The target was peptidase M4 from Burkholderiales: MKILRLLLMSVLLASAAGGLRADDDDQHDRARAAMAAGQIKPLGEILYQVEQRYMGRVVKTELERDNEIWIYELKLLPPNGRVYKLKINAQTGRIIGSKGQVQEKR

The starting nanobody, numbered sequentially along its chain, was: QLQLVESGGGLVQAGGSLRLSCTASGSTYEMGWFRQGPGKEREFVASIFVKSGSTYYVDSVKGRFTISRDNAKNTLYLQMNSLKSEDTAVYYCAAVQRVRGDLYLHWGKGTRVTVSS

Every structure and change in binding described here was computed, and none was measured.

The first mutant combined p.Tyr56Asn, just past the nanobody's CDR2, with p.Leu105Trp in CDR3. The starting design could not be placed reliably on the target, so neither original residue had known partners. Predicted binding was weaker. The mutant's placement was also uncertain, which left no contacts to explain the loss. The effects of the two mutations could not be separated, and the starting design remained the baseline.

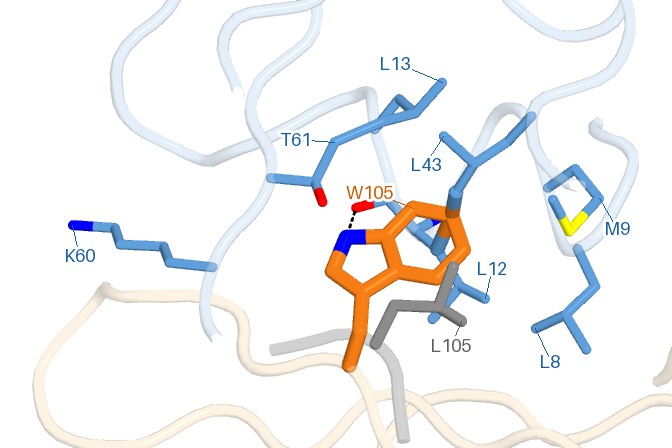
The p.Leu105Trp site, with the old binder laid onto the new pose, shows the old side chain in gray, the new one in orange and target residues including Leu43, Lys60 and Thr61 in blue. Dashes in these pictures mark polar contacts in a single prediction; the text follows the consensus of the predictions, so the two can differ.

In CDR3, p.Tyr104Asp replaced a tyrosine whose partners were likewise unknown. This mutant scored above the starting design and became the baseline. The nanobody now had a credible placement, although Asp104 made no consistent contact with the target. A negative charge may have suited the neighbourhood of target Arg57, but no direct interaction accounted for the gain.

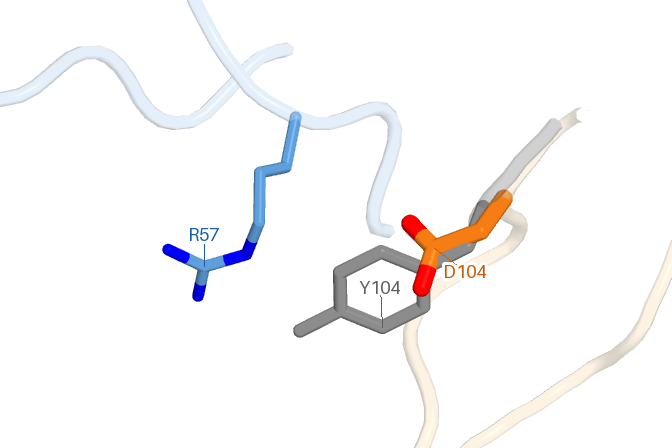
The p.Tyr104Asp mutation is shown with target Arg57.

Near the start of CDR3, p.Val96Gln altered a valine that rested against Leu47 in a target helix. Predicted binding was far weaker, and the mutation was dropped. The complex no longer had a dependable arrangement. Glutamine is longer and more polar than valine, so it probably fitted poorly where a compact hydrophobic group had met the leucine.

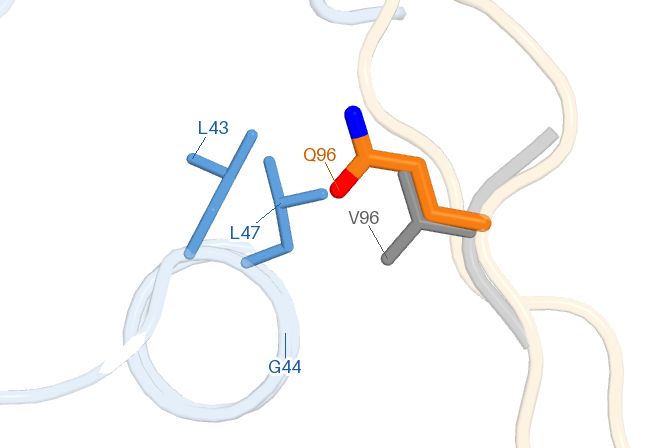
The p.Val96Gln mutant is laid onto the earlier pose beside target Leu43, Gly44 and Leu47.

The CDR2 mutation p.Ser54Tyr put a ring in place of a serine that had no regular partner on the target. It scored about level with the baseline, so Ser54 stayed. The new tyrosine lay against target Arg32, but the nanobody shifted and its Tyr56 lost contact with target Gly38. The gain and the loss may simply have cancelled.

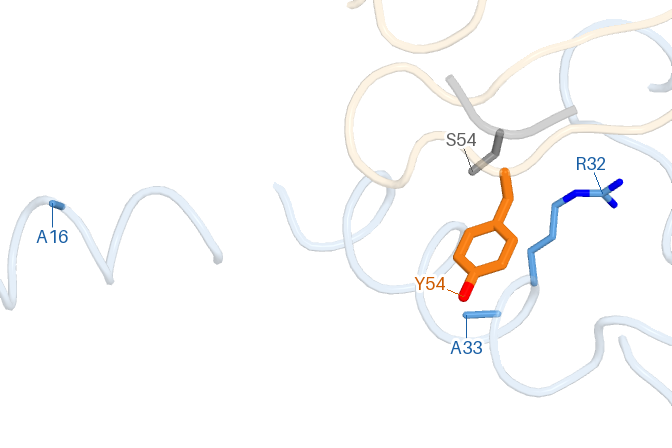
The p.Ser54Tyr mutation is shown with target Ala16, Arg32 and Ala33.

With p.Tyr56Met, a flexible side chain replaced a ring that lay across target Gly38, Ile40, Lys41 and Pro42. The mutant was expected to be a far weaker binder and was set aside. It could not be positioned with confidence. Methionine is hydrophobic, but it presumably could not supply the broad, rigid face that tyrosine offered this stretch of the target.

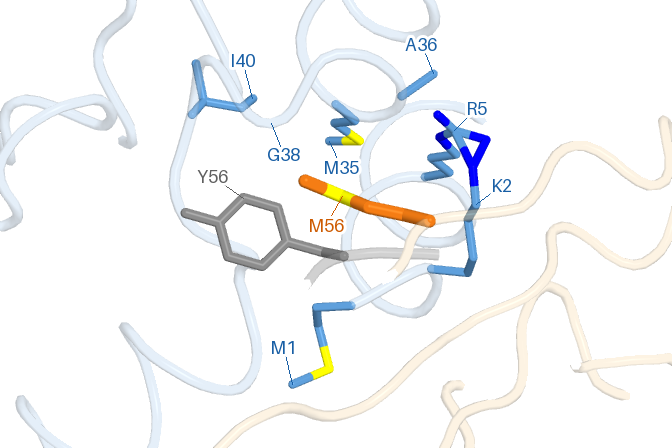
The p.Tyr56Met mutation appears with target residues including Met35, Ala36, Gly38 and Ile40.

Back in CDR3, p.Asp102Ser removed an aspartate that leaned on Arg57, in a target strand, and formed a salt bridge with it. Predicted binding was far stronger, and this mutant became the baseline. Ser102 hydrogen-bonded to Arg57 and sat against both that residue and target Val59. Elsewhere, the nanobody's Asp104 took up a salt bridge with Arg57, while its Arg98 and Glu30 gained hydrogen bonds to the backbone of target Val59 and Leu43, respectively. The smaller, neutral serine probably let the loop settle along the strand, with Asp104 supplying the charge. Giving up a salt bridge can pay when a neighbour is placed to inherit it.

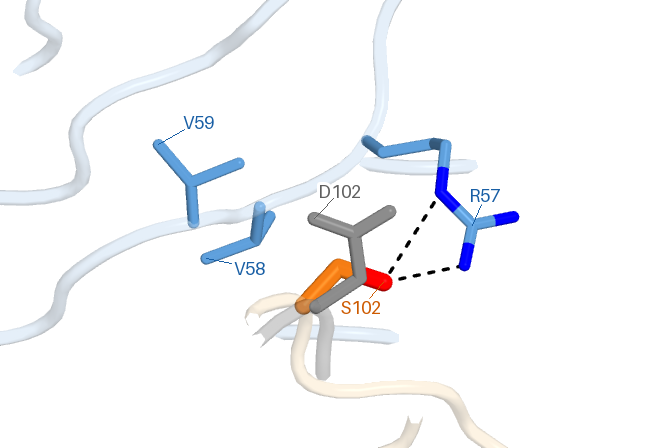
The p.Asp102Ser mutation is shown with target Arg57, Val58 and Val59.

In CDR2, p.Phe49Tyr added a hydroxyl to a ring that touched target Met35. The mutant scored above the baseline and replaced it. Tyr49 kept the Met35 contact, reached target Pro42 and hydrogen-bonded to the backbone of target Leu43, while the nanobody's Glu30 lost its own bond to that residue. The exchange was likely favorable because a single side chain now provided both packing and a polar anchor.

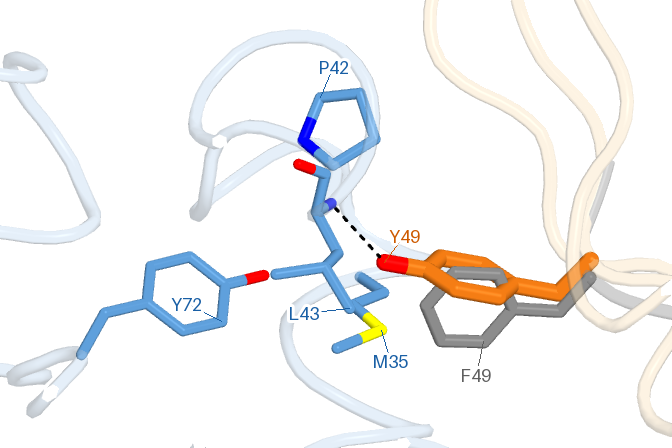
The p.Phe49Tyr mutation appears with target Met35, Pro42, Leu43 and Tyr72.

The mutation p.Leu105Val shortened a CDR3 leucine that lay against Tyr48 on the target helix. It scored far below the baseline and was not kept. No trustworthy binding geometry emerged. Valine is a carbon smaller and branches closer to the backbone, so it may have lacked the reach to cover the tyrosine ring.

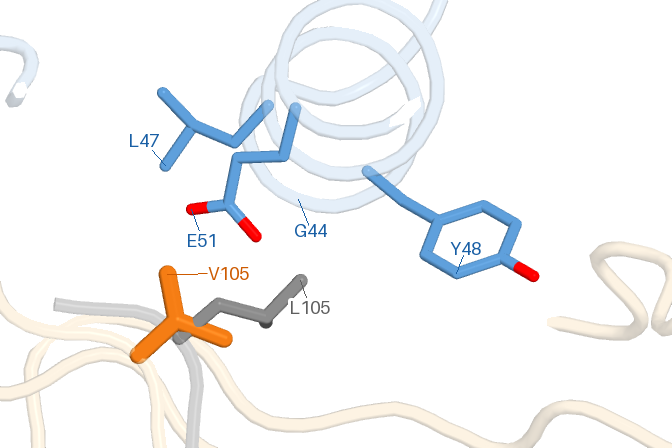
The p.Leu105Val mutant is laid onto the earlier pose beside target Gly44, Leu47, Tyr48 and Glu51.

In CDR1, p.Glu30Ile replaced a glutamate that by then hydrogen-bonded to the backbone of target Gly44. Predicted binding was much weaker, so Glu30 stayed. The mutant's position on the target was unresolved. An isoleucine side chain cannot form hydrogen bonds, and the loss of this backbone anchor was the likely cause.

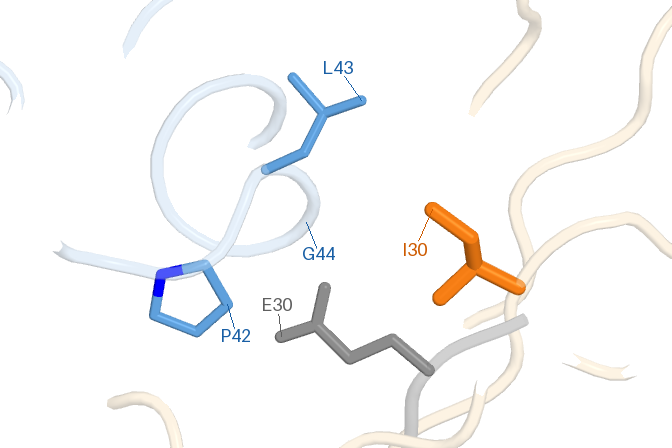
The p.Glu30Ile mutation is shown with target Pro42, Leu43 and Gly44.

The mutation p.Leu105Arg put a long, charged side chain in place of the leucine on target Tyr48. This mutant was expected to be a weaker binder, and the baseline stood. Arg105 still touched Tyr48 and added a salt bridge to target Glu51, and the nanobody's Tyr29 now met target Leu43. Arginine's long stem may have preserved some packing that valine could not, but the added charge pair apparently did not make up for leucine's hydrophobic fit.

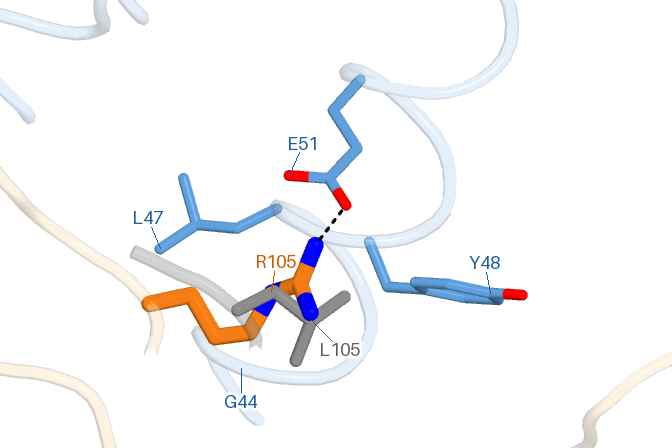
The p.Leu105Arg mutation appears with target Gly44, Leu47, Tyr48 and Glu51.

At the other end of CDR3, p.Val96Arg changed the valine that contacted target Leu47. The mutant scored far below the baseline and was discarded. As with glutamine, no reliable placement was found. Both replacements were longer and more polar than valine, which suggested that this site needed a small, nonpolar side chain, although size and polarity were not tested separately.

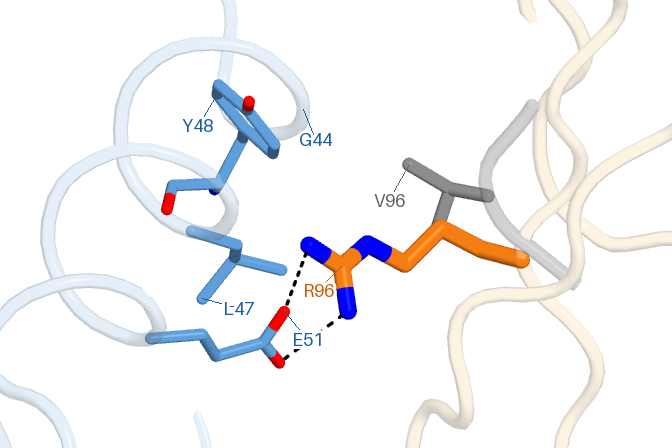
The p.Val96Arg mutation is shown with target Gly44, Leu47, Tyr48 and Glu51.

At the edge of CDR2, p.Ser47Ile enlarged a serine that only grazed target Pro42. Predicted binding was far weaker, and the serine was retained. Ile47 made fuller contact with Pro42, the nanobody's Tyr29 and Tyr49 reached target His28 and Arg32, respectively, and its Lys51 formed a salt bridge with target Asp25. However, Tyr49 lost its hydrogen bond to the target's Leu43 backbone, and nanobody Leu103 came away from target Thr61. The extra bulk seemed to disturb interactions worth more than those it created.

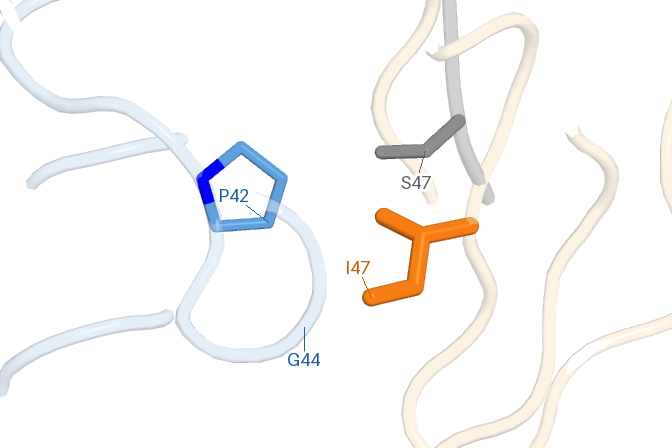
The p.Ser47Ile mutation appears with target Pro42 and Gly44.

The mutation p.Tyr56Ile removed the ring that, in this baseline, rested on target Lys41 and Pro42. The result was expected to be a much weaker binder and was not carried forward. Ile56 touched only Pro42, and the nanobody moved on the target. Taken with the methionine mutant, this implied that hydrophobicity alone was insufficient here and that tyrosine's flat shape, or perhaps its hydroxyl, mattered.

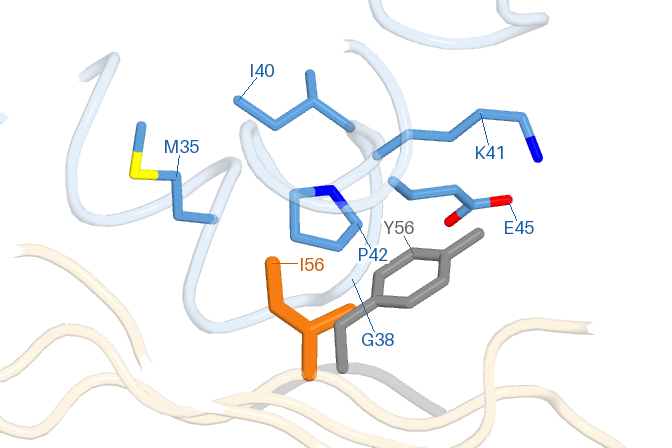
The p.Tyr56Ile mutation is shown with target residues including Gly38, Ile40, Lys41 and Pro42.

A double mutant paired p.Ser47Met with p.Tyr49Ile. Ser47 had brushed target Pro42, while Tyr49 had contacted target Met35 and Pro42 and bonded to the Leu43 backbone. The pair scored below the baseline, and neither was kept. Met47 lay against target Pro42 and Gly44, but Ile49 only skimmed Met35 and Pro42 and made no hydrogen bond. The nanobody shifted: its Glu30 met target Leu43 and bonded to that backbone, its Tyr29 reached target Leu12, and its Leu103 left target Thr61. Either losing the tyrosine or crowding position 47 could have been responsible.

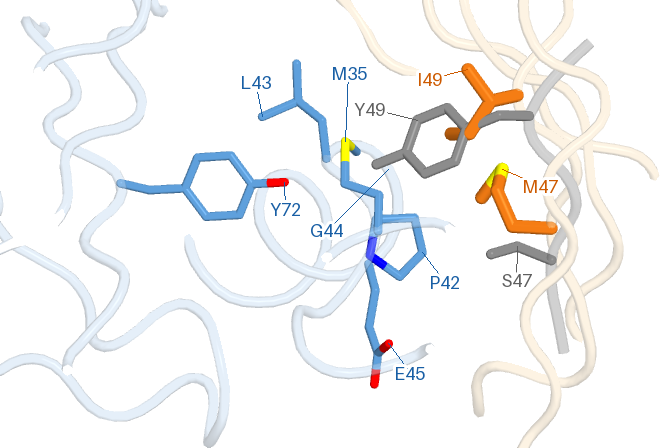
The p.Ser47Met and p.Tyr49Ile mutations appear with target residues including Met35, Pro42, Leu43 and Gly44.

In CDR3, p.Arg98Met removed the charge of an arginine that had no persistent target contact in this baseline. Predicted binding was weaker, so Arg98 stayed. Met98 found no regular partner either, and the contacts did not explain the result. Arg98 had bonded to the target's Val59 backbone in an earlier baseline, so an intermittent interaction may have been lost.

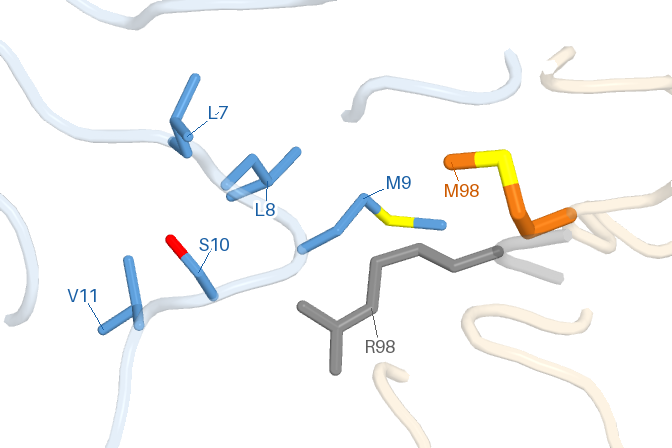
The p.Arg98Met mutation is shown with target residues Leu7 through Val11.

Another double mutant joined p.Tyr29Met in CDR1 with p.Gly101Pro in CDR3. Tyr29 had no stable partner, and Gly101 made only glancing contact with target Val58 and Val59. This mutant was expected to be a stronger binder and became the baseline. Met29 made no lasting contact, whereas Pro101 sat against Val59. Proline may have stiffened the loop while adding a little hydrophobic surface, but neither mutation was tested alone, so the gain belonged to the pair.

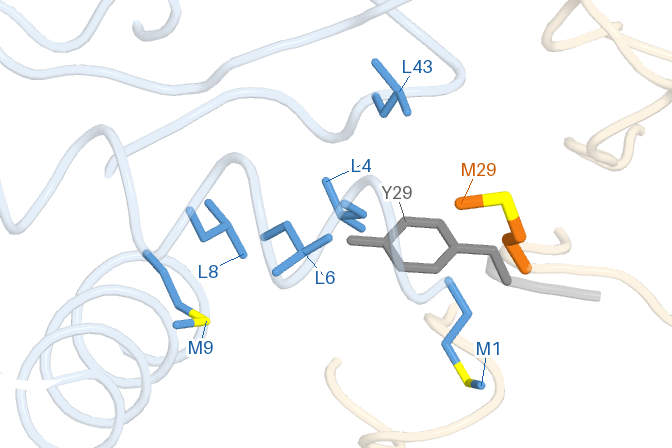
The p.Tyr29Met mutation appears with target residues including Leu6, Leu8, Met9 and Leu43.

That mutant was the best of the series, carrying p.Tyr29Met, p.Phe49Tyr, p.Gly101Pro, p.Asp102Ser and p.Tyr104Asp. It scored far above the starting design, and its interface was predicted with confidence.

Its sequence was: QLQLVESGGGLVQAGGSLRLSCTASGSTMEMGWFRQGPGKEREFVASIYVKSGSTYYVDSVKGRFTISRDNAKNTLYLQMNSLKSEDTAVYYCAAVQRVRPSLDLHWGKGTRVTVSS

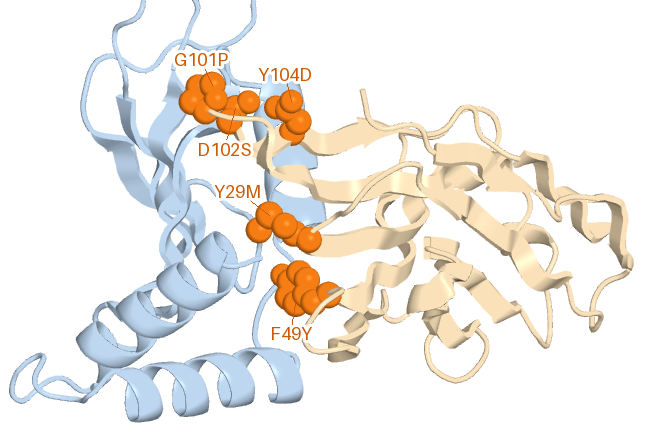
The whole final complex is shown with the target in pale blue, the nanobody in pale orange and the side chains that differ from the start as orange spheres.

Overall, the predictions favored a binder that engaged three neighbouring parts of the target. On the helix bearing Leu47 and Tyr48, they favored closely fitted hydrophobic side chains. Nanobody Val96 and Leu105 covered Leu47, while its Phe34, Arg42, Leu105 and Trp107 gathered around Tyr48. Position 96 did best with a compact valine, and position 105 with leucine over a shorter or charged residue.

Around target Pro42, the preference was for aromatic packing and hydrogen bonds to the backbone. Nanobody Phe44, Tyr49 and Tyr56 surrounded the proline, with Tyr49 bonding to target Leu43 and Glu30 to target Gly44. A small serine at nanobody position 47 appeared to leave room for this arrangement.

Along the target strand from Arg57 to Thr61, the predictions favored a close-lying CDR3. Nanobody Leu103 paired backbone to backbone with target Val58 and touched Thr61, and Arg98 and Pro101 engaged target Val59. Target Arg57 was best met by a small, neutral hydrogen-bonding residue at 102 and an acid at 104.

The changes to avoid, by these predictions, were long polar residues at 96, bulk at 47, aliphatic replacements for Tyr56, and removal of the polar side chains at 30 and 98. New contacts elsewhere, even salt bridges, did not compensate when the packing on the helix or the anchors around Pro42 were compromised.